The target is a bacterial tRNA-specific adenosine deaminase, an enzyme that converts adenosine to inosine in tRNA.

Target sequence: MTFSVFDKKMMNLAIHEALISVSKNEVPIGSVLTKNNKVLSKGHNLSIEQNDPTAHAEIITIRNACDKINNYRLTGSTLYTTLEPCLMCFGAIINSRVERLVVGALDEENGAPISNREFLNKLDLNHKVEIEVGLYRERCSGILKKFFQEKRSNKKLCPDRGMI

The site is mostly helical, running along target residues K9 to S23 and E138 to N154. Hydrophobic side chains such as L19, I143 and F147 lie among polar ones such as H16, R139 and K146. A 65-residue minibinder meets this surface with its first helix and two strands.

Starting binder: DILIDLLIEIIKYNLKIIEIEVMDDDDVVYRLKDPGGHEFVVNIGEDFEEALKNKDAFERLIKKQ

Every structure and binding effect described here is a computational prediction, with nothing measured. Each mutant is compared with its parent, the best design up to that point.

Gain, loss or no change from L3→E with F48→V? A predicted loss. Binder L3, in the first helix, rests against target H16, L19 and R139, while F48, in the second, has no steady target contact. The mutant has no reliable pose. A charge may suit the leucine's partly hydrophobic niche poorly, though either substitution could be responsible.

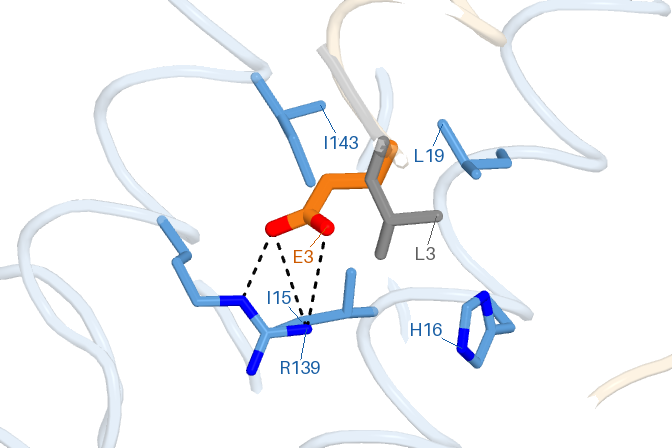
L3→E near target H16, L19 and R139, with the old side chain gray, the new one orange and target residues blue. Each close-up shows one of several predicted models, with close polar atoms joined by dashes; the description keeps to bonds found in a majority of the models.

Is D1→L an upgrade over the parent? No, it is predicted to be a large downgrade. The binder's N-terminal aspartate forms a salt bridge with target R139. Leucine cannot pair with that charge, which may be why no dependable pose emerges.

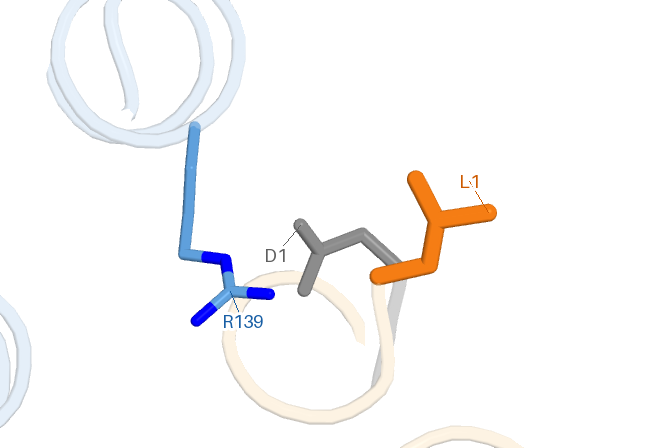
D1→L beside target R139.

Can I order F48→V alone without worrying about losing binding? Yes, predicted binding holds about steady. Neither side chain keeps a contact with the target. This points to L3→E as the likelier cause of the first mutant's loss.

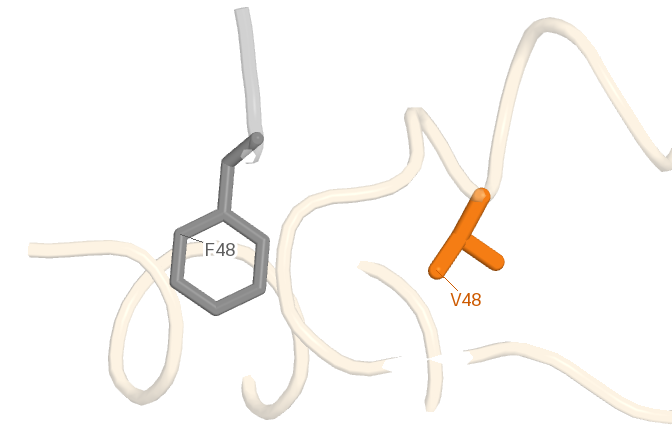
F48→V, with the old binder overlaid on the new pose and no target residue near enough to draw.

Gain, loss or no change from D1→K with I10→M? A large predicted loss. Lysine puts a positive charge where aspartate paired with target R139, and flexible methionine replaces a first-helix isoleucine lying against target V22 and S23. The pose becomes uncertain. Losing the salt bridge would fit the D1→L result, but methionine may contribute.

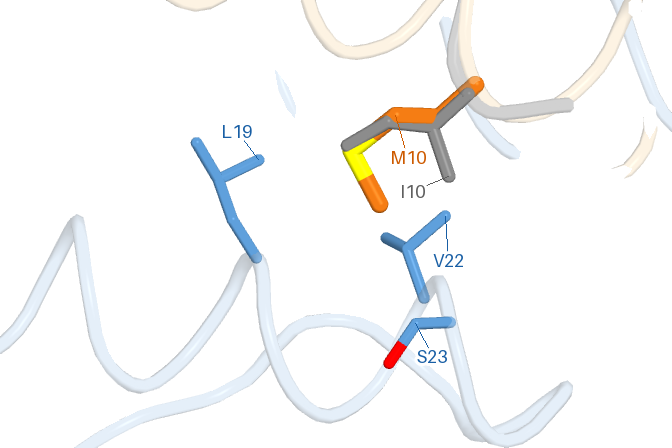
I10→M near target L19, V22 and S23.

Is K16→T with F48→Y an upgrade? No, the prediction is a downgrade. Binder K16, on the first strand, only grazes target S23, and F48 has no steady contact. The mutant lacks a trustworthy pose, and such sparse contacts do not explain why.

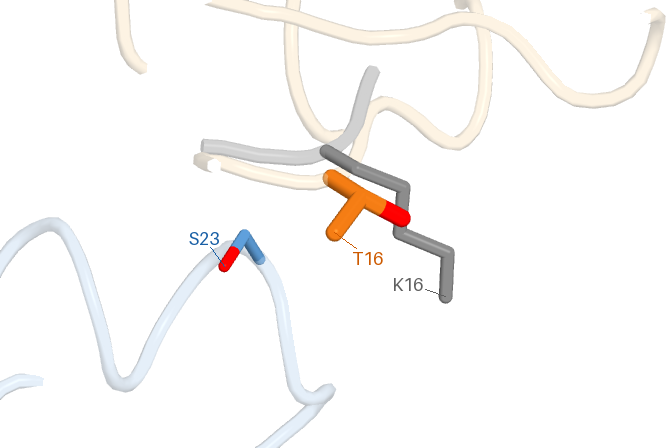
K16→T beside target S23.

Can I order E49→D without risking binding? Yes, binding is expected to stay about the same. The substitution shortens a second-helix side chain and keeps its charge, and neither version engages the target. The parent stays.

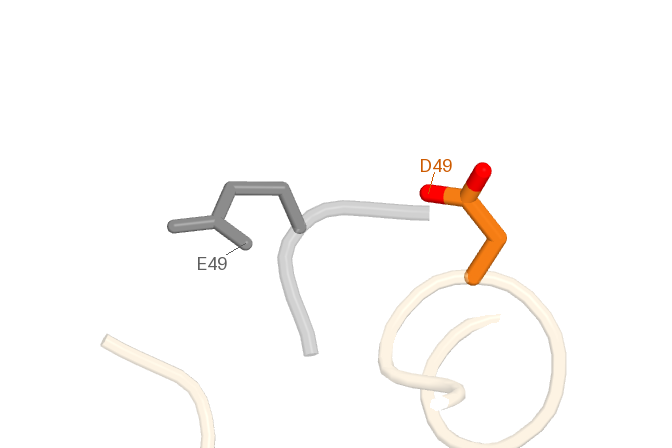
E49→D, with the old binder overlaid on the new pose and no target residue near enough to draw.

Gain, loss or no change from V22→Y in the binder? A predicted gain. The valine, on the first strand, hardly reaches target L13, whereas tyrosine packs against both L13 and H16. Its larger ring plausibly covers surface that valine leaves open. This mutant becomes the parent.

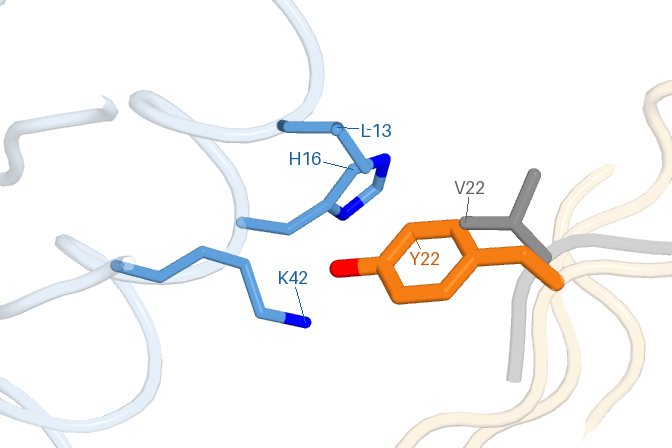
Binder V22→Y near target L13, H16 and K42.

Is L7→I with V28→I an upgrade? No, it is a large predicted downgrade. Binder L7, in the first helix, nestles among target L19, V22, I143, K146 and F147, and V28, on the second strand, touches H16. No reliable pose remains. Isoleucine's branch near the backbone may fit poorly at position 7, but neither substitution is tested alone.

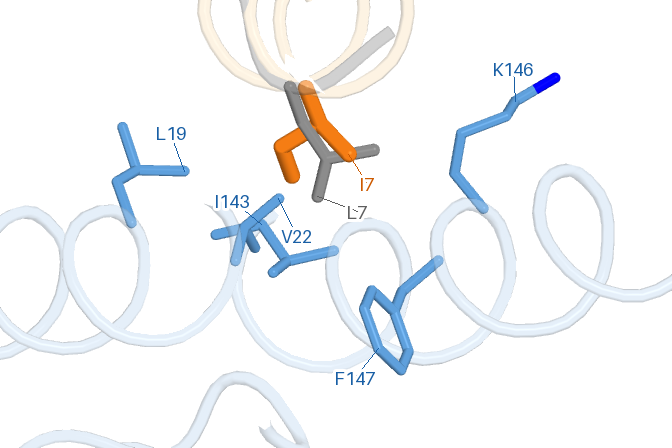
L7→I among target L19, V22, I143, K146 and F147.

Can I order L7→A with K16→R without fear of losing binding? Yes, predicted binding improves. Alanine keeps only target I143 from the leucine's broad set of neighbors. Binder K16 hydrogen-bonds to the backbone of target S23 in this parent, while arginine just brushes S23 and K24. These thinner contacts do not explain the gain, and neither substitution can be credited alone. Both are carried forward.

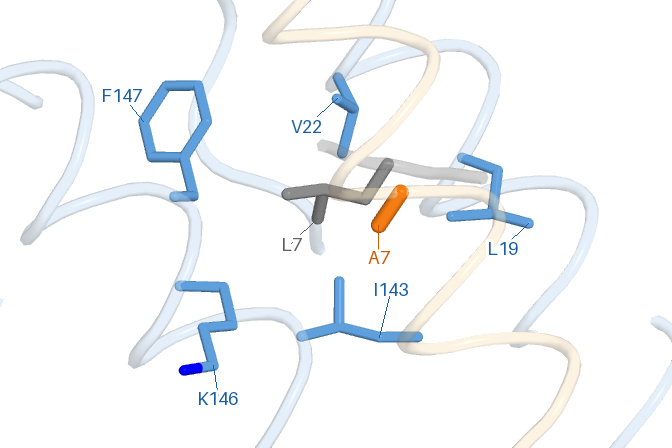
L7→A among target L19, V22, I143, K146 and F147.

Gain, loss or no change from I8→G with V28→F? A predicted loss. Binder I8 packs against target K146, which glycine scarcely touches, and glycine also tends to destabilize helices. Phenylalanine adds target L13 to the valine's H16 contact, but binder Y22 loses its hold on H16. Competition between the rings or a looser first helix could be the cause.

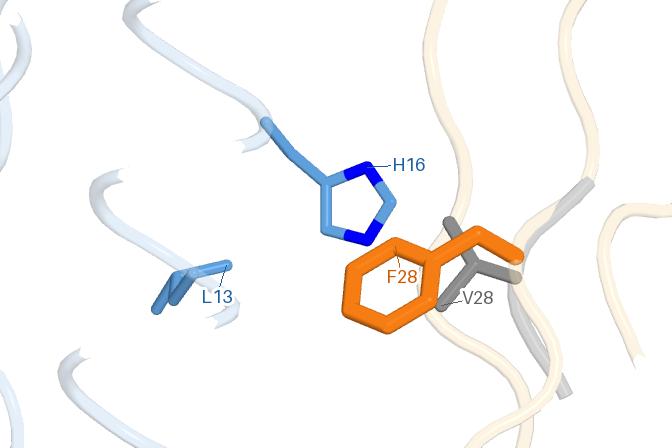
V28→F near target L13 and H16.

Is L6→A with A7→S an upgrade? No, the prediction is a large downgrade. Binder position 6 loses its contact with target L19, and position 7 moves from I143 to L19 as the pose shifts. Binder D5 gains a salt bridge with target K146, and I4 and I8 find new packing, but binder L3 leaves target H16 and R139, and I10 leaves target V22. The two first-helix residues may together help seat the binder.

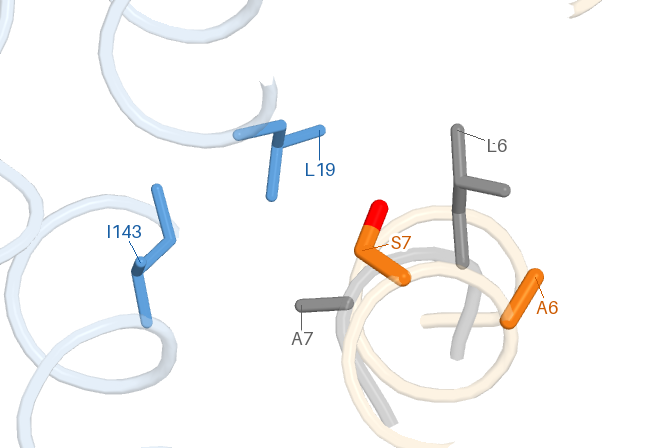
L6→A and A7→S near target L19 and I143.

Can I order L3→E alone without risking binding? No, predicted binding drops sharply. Binder L3 now lies against target I15, H16 and R139, and with glutamate no dependable pose is found. This isolates the substitution and suggests that the niche needs a hydrophobic side chain despite the nearby arginine.

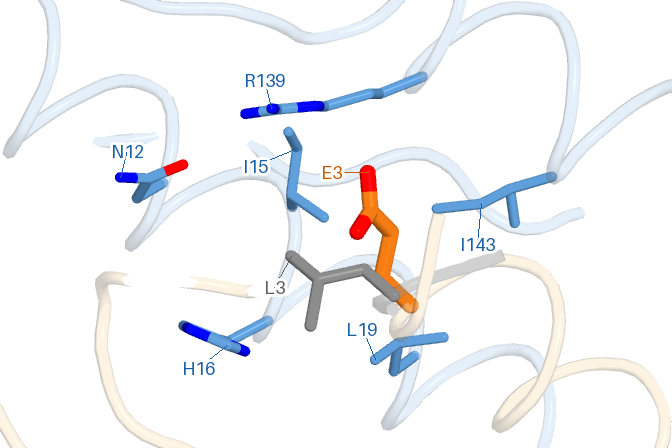
L3→E near target I15, H16 and R139.

Gain, loss or no change from G36→N with I44→L? Essentially no predicted change. Both binder positions sit in loops without steady target contacts, and the new leucine only skims target H16, apparently too lightly to matter. Neither substitution is kept.

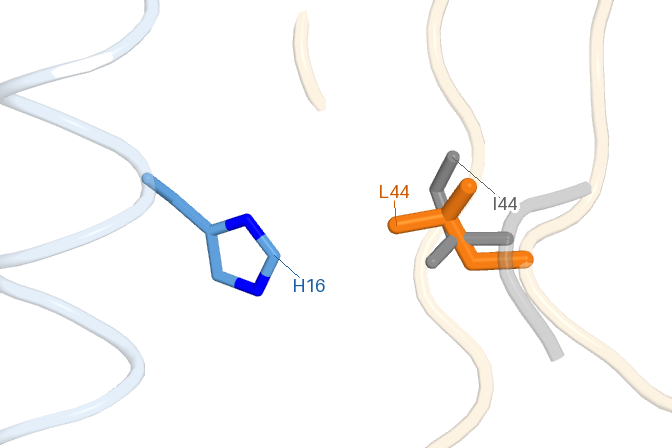
I44→L near target H16.

Is I8→V with I20→L an upgrade? No, it is a large predicted downgrade. Valine still meets target K146, but leucine at binder position 20, on the first strand, keeps target H16 and loses target I20. Binder Y22 also comes away from L13 and H16, and binder D26 loses its salt bridge with target K9. The altered shape may unseat the strands, though valine's share is unknown.

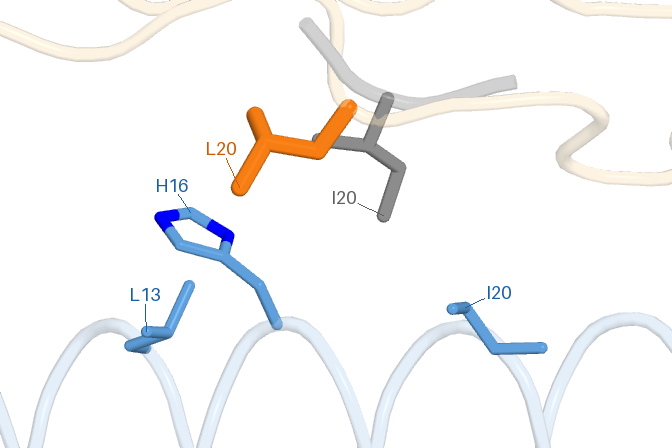
Binder I20→L near target L13, H16 and I20.

Can I order L3→Q with I10→V without losing binding? No, binding is expected to fall steeply. Glutamine puts a polar group where leucine meets target I15, H16 and R139, and valine shortens the side chain facing target V22 and S23. The pose is unreliable. Position 3 may dislike even neutral polar groups, but valine could also be responsible.

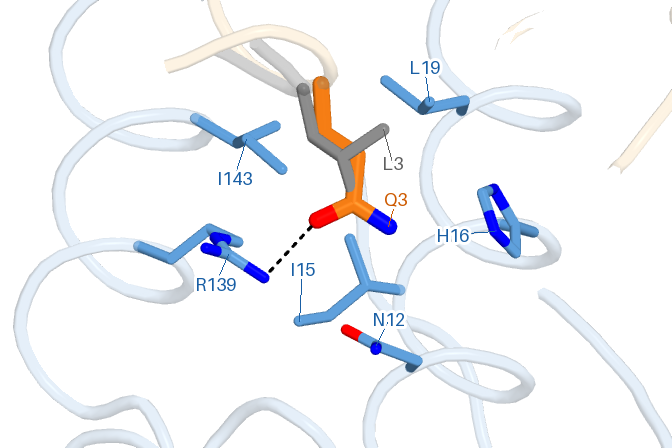
L3→Q near target I15, H16 and R139.

Gain, loss or no change from L32→F with G45→Y? A large predicted gain. Binder position 32 is on the second strand and 45 is in a loop, and neither has a steady target contact before or after. Contacts therefore offer no explanation, although the rings might firm up the binder's own fold. The pair joins the parent, with their separate effects unknown.

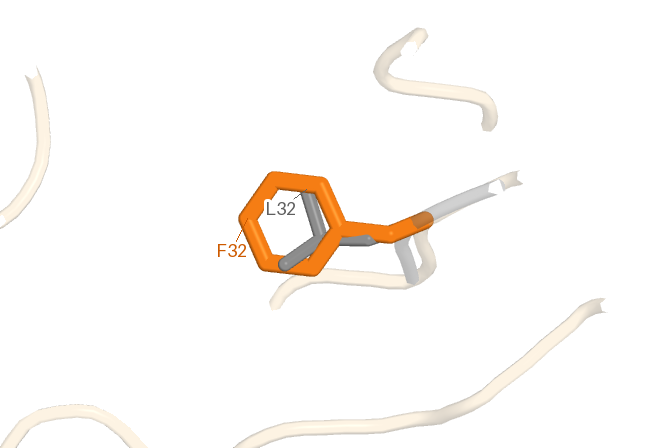
L32→F, with no target residue near enough to draw.

Is L3→E with Y30→F an upgrade? No, it is a predicted downgrade. Glutamate keeps target I15 and R139 and even forms a salt bridge with R139, but loses H16. On the second strand, phenylalanine packs against target H16 and L19 but lacks the tyrosine's hydrogen bond to H16. Binder Y22 and Y45 gain hydrogen bonds to H16, and I10 reaches target L19. The new contacts apparently fail to compensate, in keeping with the earlier L3→E results, though Y30→F may contribute.

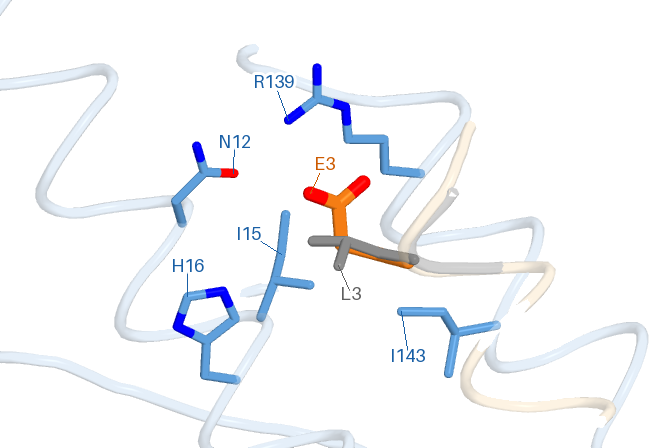
L3→E near target I15, H16 and R139.

The best design overall carries L7→A, K16→R, V22→Y, L32→F and G45→Y. It has a confidently modelled interface and is predicted to bind far better than the starting binder.

Final binder: DILIDLAIEIIKYNLRIIEIEYMDDDDVVYRFKDPGGHEFVVNIYEDFEEALKNKDAFERLIKKQ

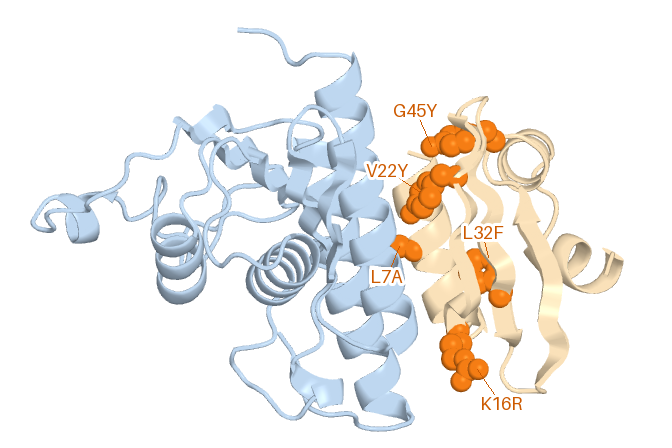
The final complex, with the target pale blue, the binder pale orange and side chains that differ from the start as orange spheres.

The predictions favor a binder with an acidic residue at position 1 to pair with target R139, and leucine at 3 against target I15, H16 and R139. The rest of the first helix presents hydrophobic side chains at 4, 6, 8, 10 and 11, covering target L19, V22, K146 and F147. Alanine suffices at 7, at least alongside binder R16.

On the strands, the favored design has isoleucines at 17 and 20 over target I20, with Y22, V28 and Y30 around target H16 and D26 paired with target K9. Of these, only Y22 has its predicted benefit isolated. Aromatic residues at 32 and 45 are favored as a pair, without steady target contacts.

The predictions argue most clearly against removing the acid at 1 or placing one at 3. They also caution against seemingly conservative swaps at binder positions 7, 10 and 20, though those are tried only alongside other substitutions.